User: What chemical problem does this site on bacterial 4-hydroxybenzoyl-CoA thioesterase pose for a binder?

Reply: The site includes a beta strand where hydrophobic and charged side chains lie close together. A partner has to satisfy backbone hydrogen-bonding groups while suiting both kinds of neighbour. Every binding effect and structure described here comes from prediction, not laboratory measurement.

User: Here is the target: MADYDARLEFLVRDYECDMQGVVNNAVYQNYLEHARHEFIKTLGVDFAELARQKINLVVIRAELDYKLPLVGSDRFWIGTRLEKISPLRFAFFQDIYREPDNALIVQARIVGTALNERGRPKMPAAIDRALSEKSGNPGR

And here is the starting 72-residue minibinder: SHRSYPIRVRKIYDVEYVPVDDEGNYLRIIEHTITYQWFDEDEGREKTHTTITIRVYDSDGNLLSETIREYN

Predicted starting complex, target first:
């Protein structure tokens, strides 16, 4: 059983579905991104400070496996877990589960880094500290 | 579950940043691979279809090239 650092609840909106009432695969990426942003805010990451330093958090690799579809009015949740995988890279492991049966809908691994204005990797100390405390140090 | 996904889908995105000069200009190369997999009842076997799209952008966000390839 996977353990997650955060859980976020969602409801499928009608406008997210195609004519057959099935959620478009591109929409799942939006769900996953929203869950990552909400989780990162809980880590105390100061997005305004990153903007002042001209540092961008970017995805450099995403692997998504679509197992089952969501349809209109489905309720689901996303579990998000973060790991630091190297001095300059972090990975979000995200799974989407439908309610109430907890069917696995999507499995995703999202690799990111922080880039400065010149497009070069630079991990700010505040982010590095937050990532280490969440992913590599479970001794809470 | 009363619903199933008749076609399994895997998507892989890769982004590479390639510096092109000393002035902070770079290329952003995005590779998007989509693999569809299903069981073909008529042929009695698993089949796949893969689309690979490679897009190259400059540091201003302009699309410089796009290549699409498909495989069975």
């Amino acid at each position: 059983m996977a353990d997650y650092d955060a859980r976020l609840e969602f409801l499928v909106r009608d406008y997210e579905c195609d004519m057959q009432g099935v959620v478009n695969n591109a929409v799942y990426q939006n769900y996953l991104e929203h869950a990552r942003h909400e989780f990162i805010k809980t880590l105390g990451v100061d997005f305004a400070e990153l903007a002042r330093q001209k540092i961008n958090l970017v995805v450099i690799r995403a692997e998504l496996d679509y197992k089952l579809p969501l349809v209109g009015s489905d309720r689901f949740w996303i579990g998000t877990r973060l790991e630091k995988i190297s001095p300059l890279r972090f990975a979000f492991f995200q799974d989407i589960y439908r309610e109430p049966d907890n069917a696995l809908i999507v499995q995703a691994r999202i690799v990111g880094t922080a880039l400065n204005e010149r497009g070069r990797p630079k991990m700010p100390a505040a982010i590095d500290r937050a990532l280490s405390e969440k992913s590599g140090n479970p001794g809470r | 579950s009363h619903r199933s996904y008749p076609i399994r889908v895997r998507k892989i995105y890769d982004v590479e940043y390639v510096p092109v000069d000393d002035e902070g200009n770079y290329l952003r190369i995005i590779e998007h691979t989509i693999t569809y997999q299903w069981f073909d009842e008529d042929e009695g076997r698993e089949k796949t279809h893969t689309t690979i799209t490679i897009r190259v952008y400059d540091s201003d966000g302009n699309l410089l090239s796009e290549t699409i390839r498909e495989y069975n």

Each step is compared with the reference, the best design so far. I need a binder at least that good. Does Asp22Glu clear the bar?

Reply: Yes, it is predicted to match the reference. The binder's loop residue Asp22 grazes target Arg118, while the longer glutamate finds no steady partner. A tie leaves the reference unchanged.

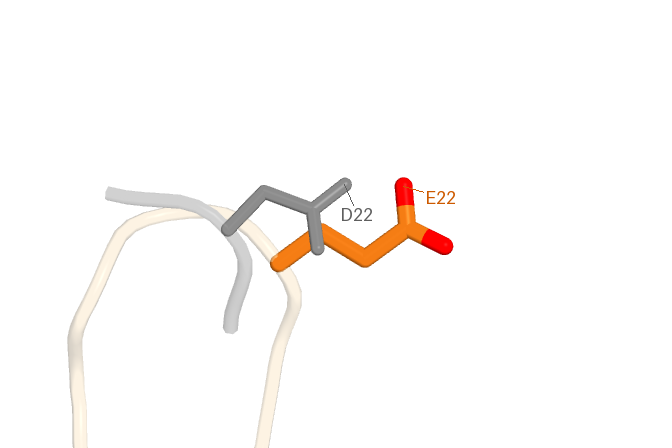
Asp22Glu, with the old side chain gray and the new one orange; target residues, blue in close-ups, are too distant to appear here. Dashes in these pictures mark polar contacts in a single prediction; the text follows the consensus of the predictions, so the two can differ.

User: Say we put Arg10Ile into the binder. Gain, loss, or no real change?

Reply: No real change is predicted. Arg10, in the binder's first strand, rests against target Asp65, whereas isoleucine only brushes it and Leu64. Binder Arg8 gains a salt bridge to Asp65, which may compensate.

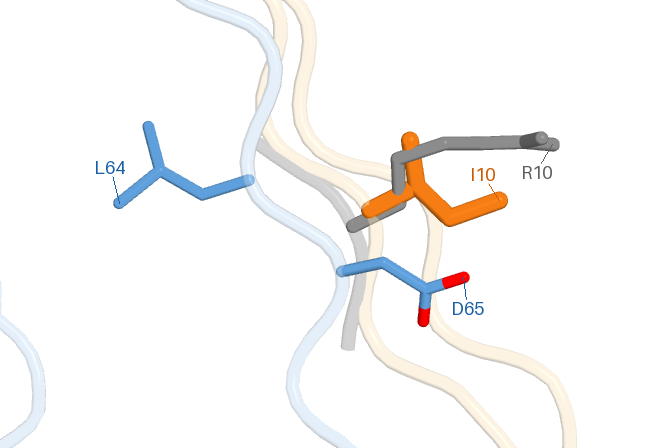
Arg10Ile beside target Leu64 and Asp65.

User: What does Tyr26Gly do to the interaction?

Reply: Nothing notable; the modelled interaction holds. Tyr26, in the binder's second strand, only skims target Arg118, so removing its ring apparently sacrifices little.

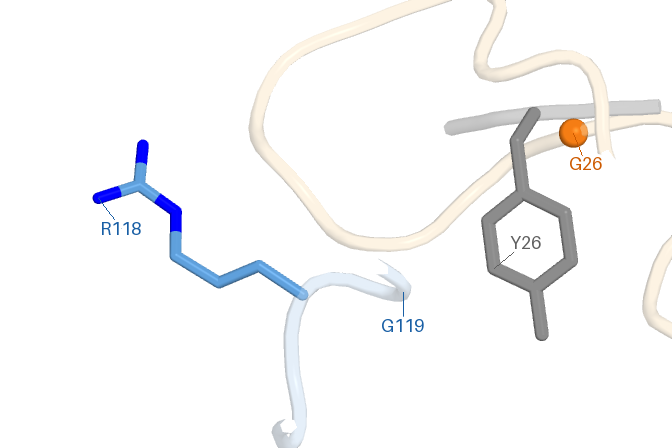
Tyr26Gly with target Arg118 and Gly119.

User: Is the binder worse after Tyr5Phe?

Reply: No, it is predicted to bind about the same. The binder's loop residue Tyr5 lies against target Tyr66, Lys67, Leu68 and Pro69. Phenylalanine, lacking the hydroxyl, keeps no steady contact, suggesting that this packing is dispensable.

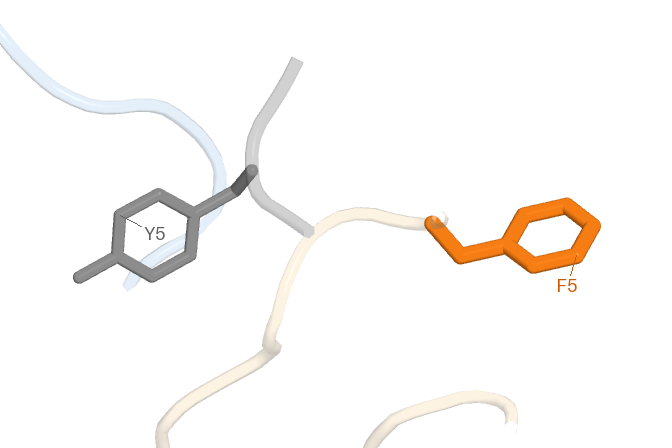
Tyr5Phe, with the old binder overlaid on the new pose and no target residue near enough to draw.

User: With Tyr5Glu and Val9Leu together, would you call the binder stronger or weaker?

Reply: Neither; computed binding is comparable. Binder Glu5 loses the tyrosine's contacts. In the first strand, Leu9 keeps valine's packing and backbone hydrogen bond with target Tyr66, a bond that needs no particular side chain.

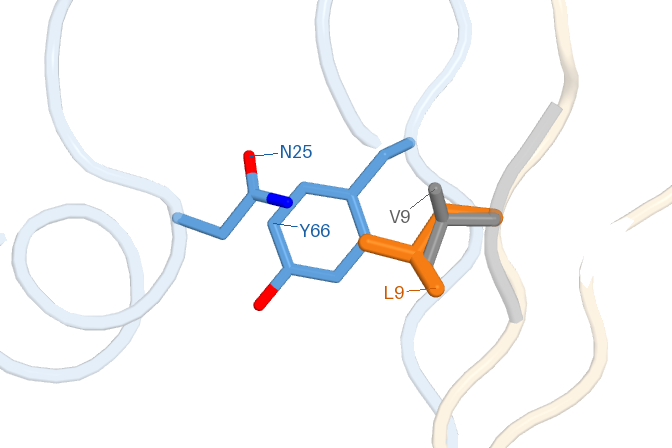
Val9Leu near target Asn25 and Tyr66.

User: Does Tyr13Ile enhance binding?

Reply: Yes, it enhances predicted binding and is carried forward. Both residues lie against target Ala62 and hydrogen-bond to its backbone, so the contacts do not explain the gain. Isoleucine is beta-branched and favors extended backbones, so it may suit this first-strand position better than a bulky ring.

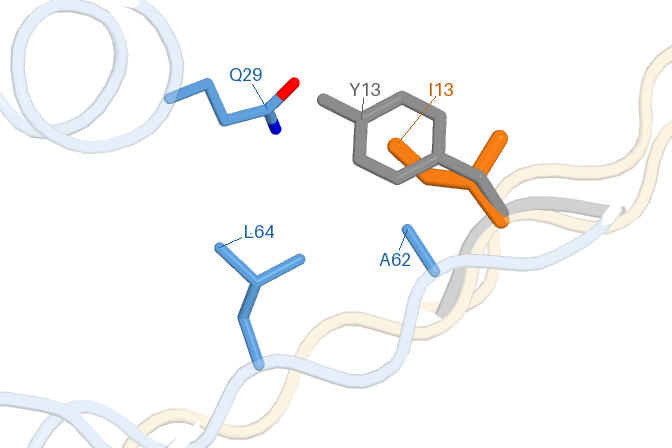
Tyr13Ile among target Gln29, Ala62 and Leu64.

User: Is Arg3Ile at least as good as this new reference?

Reply: Yes, the prediction puts them level. Binder Arg3 forms a salt bridge with target Asp74 in the starting design, but this loop residue has no steady partner in the current reference. Isoleucine finds none either.

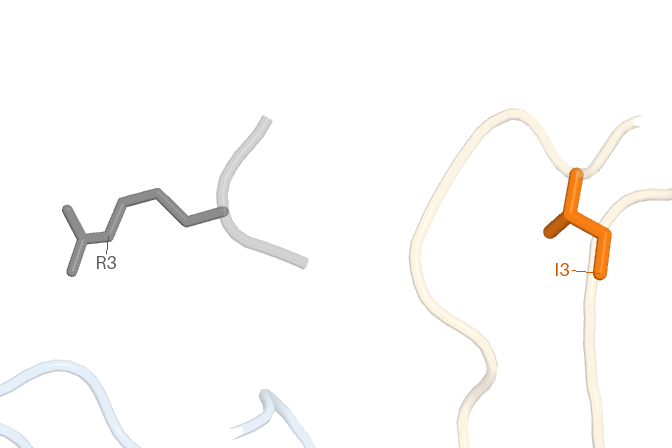
Arg3Ile, with the old binder superimposed on the new pose and no target residue in drawing range.

User: And Arg3His: gain, loss, or no real change?

Reply: No real change is expected. Histidine is shorter and mostly neutral, but like arginine it makes no lasting contact with the target. Arg3 stays.

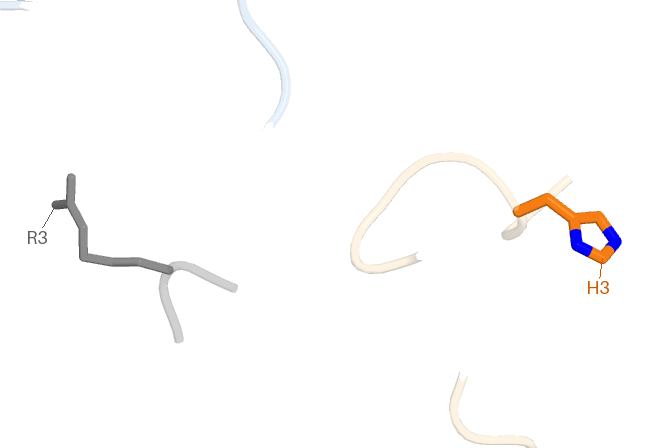
Arg3His, with the old binder laid over the new pose and no target residue close enough to show.

User: Say what Ile12Lys does to the interaction.

Reply: It loosens the predicted interaction greatly, and the binder can no longer be placed reliably. Binder Ile12 only brushes target Arg61, Ala62 and Glu63, so lost packing hardly explains this. Lysine may support the first strand less well, or bring unwelcome positive charge near Arg61.

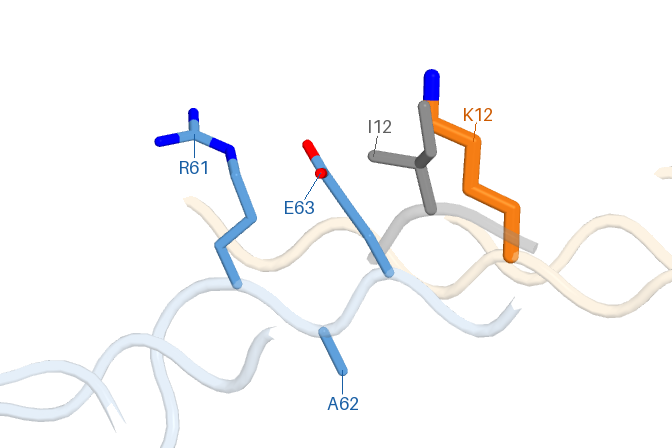
Ile12Lys alongside target Arg61, Ala62 and Glu63.

User: Does Asp14Glu leave the binder worse than the reference?

Reply: No, modelled binding is about the same. Either acid reaches from the first strand to rest against target Arg61 and form a salt bridge, so the extra methylene seems easily accommodated.

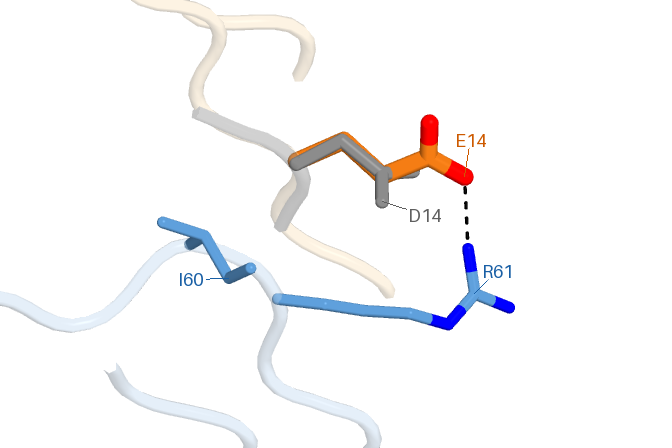
Asp14Glu beside target Ile60 and Arg61.

User: Would Ile13His with Val15Leu make a stronger or weaker binder?

Reply: Weaker, by prediction. Binder His13 keeps the backbone bond to target Ala62 but loses the packing there. Leu15 preserves valine's backbone bond and packing with target Ile60, while binder Tyr17 loses touch with target Val58. A polar ring may suit position 13 poorly, but this step does not separate the replacements.

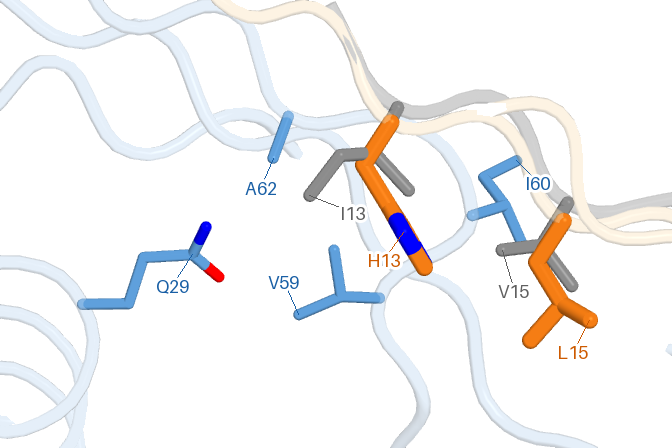
Ile13His and Val15Leu with target Gln29, Val59, Ile60 and Ala62.

User: Does Lys11Glu improve binding?

Reply: Yes, predicted binding improves, and this variant becomes the reference. Glu11 retains the first strand's backbone bond to target Leu64 and adds a hydrogen bond to target Tyr66. A carboxylate can accept a hydrogen bond from the tyrosine hydroxyl, which lysine's ammonium group cannot, and that plausibly helps. Binder Arg8 also settles against target Asn25 and Tyr66, while binder Tyr5 and Val9 lose some packing.

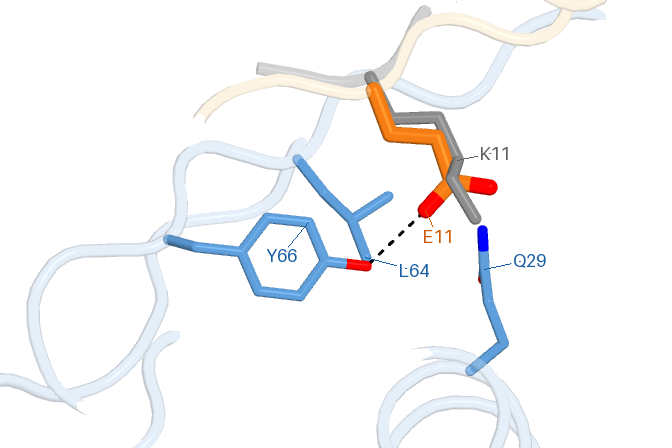
Lys11Glu among target Gln29, Leu64 and Tyr66.

User: Does His2Arg with Asp22Pro meet that standard?

Reply: Yes, it is predicted to equal the reference, which stays. Both positions lie in binder loops. Neither histidine nor arginine engages the target steadily, and proline grazes target Arg118 just as aspartate does.

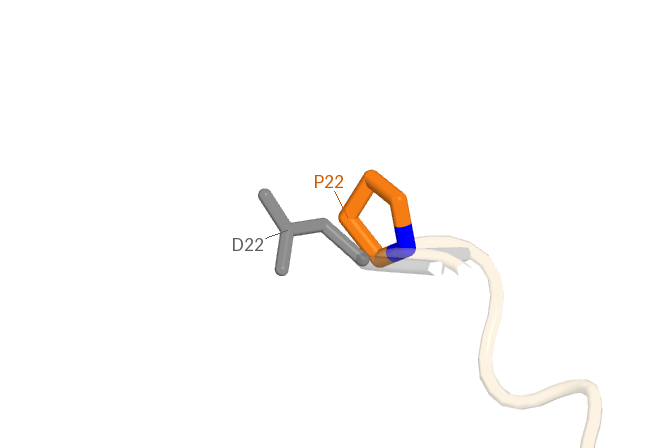
Asp22Pro, with no target residue near enough to draw.

User: Suppose we introduce Pro19Ile. Gain, loss, or no real change?

Reply: A large predicted loss, with no dependable placement on the target. Pro19, in the binder's first strand, has only glancing contact with target Arg120, too little to explain the result. Its ring may hold the backbone in a shape the interface needs.

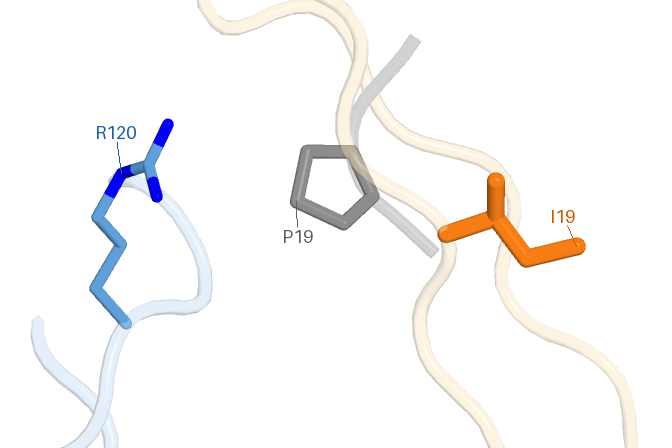
Pro19Ile near target Arg120, with the variant overlaid on the earlier design's pose.

User: What does Glu11Phe do to the interaction?

Reply: It loosens the modelled interaction sharply. The backbone bond to target Leu64 survives, but phenylalanine cannot make glutamate's hydrogen bond to target Tyr66. Binder Arg8 also loses its packing with target Asn25 and Tyr66. This supports a need for a hydrogen-bond acceptor at position 11.

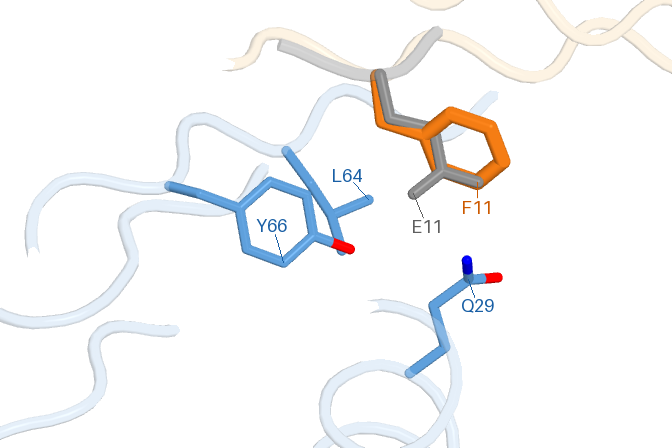
Glu11Phe among target Gln29, Leu64 and Tyr66.

User: Is the binder worse after Asp14Gln?

Reply: No, it is expected to bind about as well. Glutamine gives up the salt bridge but still lies against target Arg61, hydrogen-bonding to it and to the backbone of target Ile60. Neutral polar contacts can apparently stand in for the charge pair. Asp14 stays.

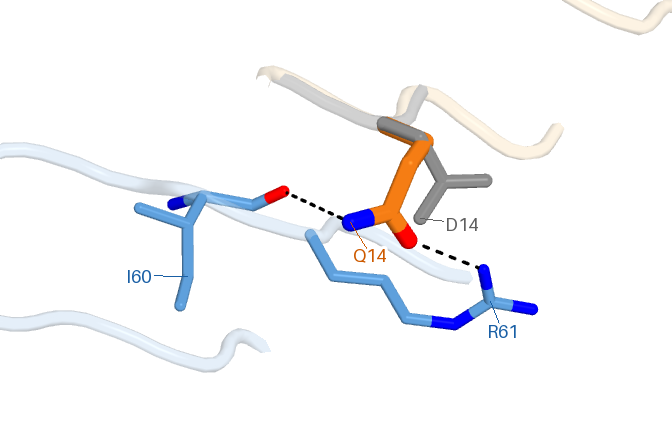
Asp14Gln beside target Ile60 and Arg61.

User: Would you call the Ile12Ala variant stronger or weaker?

Reply: Weaker in the prediction. Alanine skims target Arg61, Ala62 and Glu63 as isoleucine does, although binder Tyr26 loses its packing with target Gly119. Since both alanine and lysine fare worse, isoleucine may contribute by steadying the binder's strand.

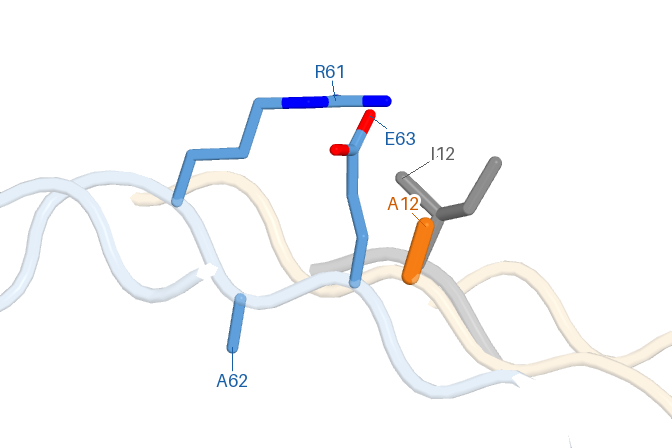
Ile12Ala alongside target Arg61, Ala62 and Glu63.

User: Do Arg3Tyr and Arg8Pro together enhance binding?

Reply: Yes, they enhance computed binding, and both are carried forward. In the binder's loop, Tyr3 rests against target Pro69, a common pairing of rings, where arginine has no steady contact. In the first strand, Pro8 touches target Asn25 and Tyr66 more lightly than arginine does, while binder Glu11 gains packing and a hydrogen bond with Asn25. Neither replacement can be credited alone.

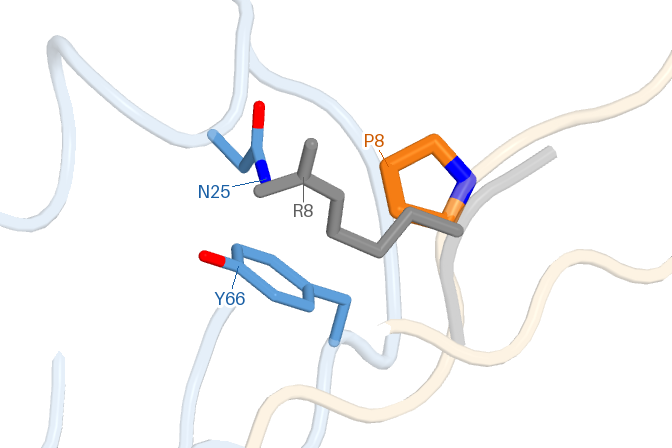
Arg8Pro near target Asn25 and Tyr66.

User: Does Glu11Ile with Val15Met clear the bar this reference sets?

Reply: No, it is predicted to fall far short. Binder Ile11 keeps the backbone bond to target Leu64 and lies against target Asn25 and Tyr66, but loses the hydrogen bonds to both. Met15 retains valine's contacts with target Ile60, while binder Tyr3 leaves target Pro69. The missing polar bonds are a likely cause, as with Glu11Phe, though methionine may contribute.

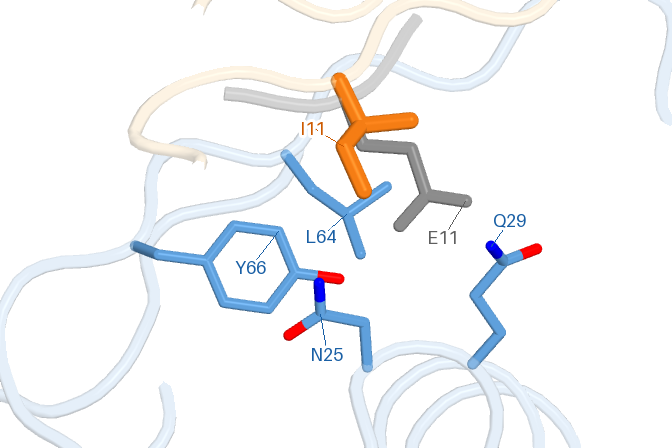
Glu11Ile among target Asn25, Gln29, Leu64 and Tyr66.

User: Which design ranks best overall?

Reply: The one carrying Arg3Tyr, Arg8Pro, Lys11Glu and Tyr13Ile. Its predicted binding is far better than the starting design's, and its interface is modelled with confidence.

Its sequence is: SHYSYPIPVREIIDVEYVPVDDEGNYLRIIEHTITYQWFDEDEGREKTHTTITIRVYDSDGNLLSETIREYN

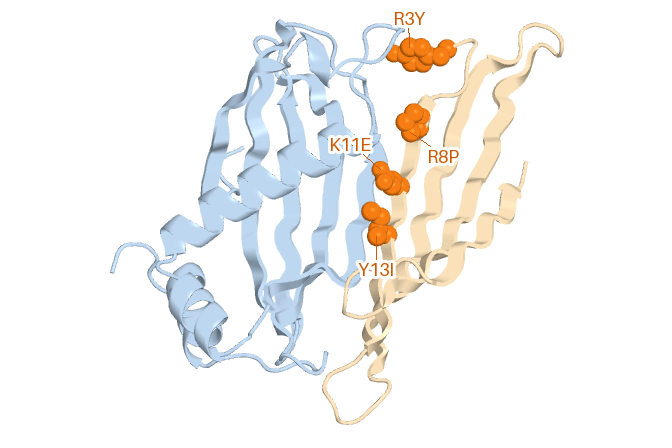
The whole final complex, with the target pale blue, the binder pale orange and side chains that differ from the start as orange spheres.

User: So what does this target want from a binder?

Reply: The predictions favor a paired strand, with binder positions 9, 11, 13 and 15 bonding to the backbones of target Tyr66, Leu64, Ala62 and Ile60, respectively. They favor glutamate at 11, hydrogen-bonding to target Asn25 and Tyr66, isoleucine at 12 and 13, and proline at 19. Position 14 accepts aspartate, glutamate or glutamine opposite target Arg61. Binder Val15 covers target Ile60, and binder Tyr17 covers target Val58 and Leu115. Binder Tyr3 and Pro8 are favored as a pair.

They argue against hydrophobic side chains at 11, lysine or alanine at 12, isoleucine at 19, and His13 combined with Leu15. Positions 12 and 19 call for particular care, because they hardly touch the target yet predicted binding falls with each replacement tried there.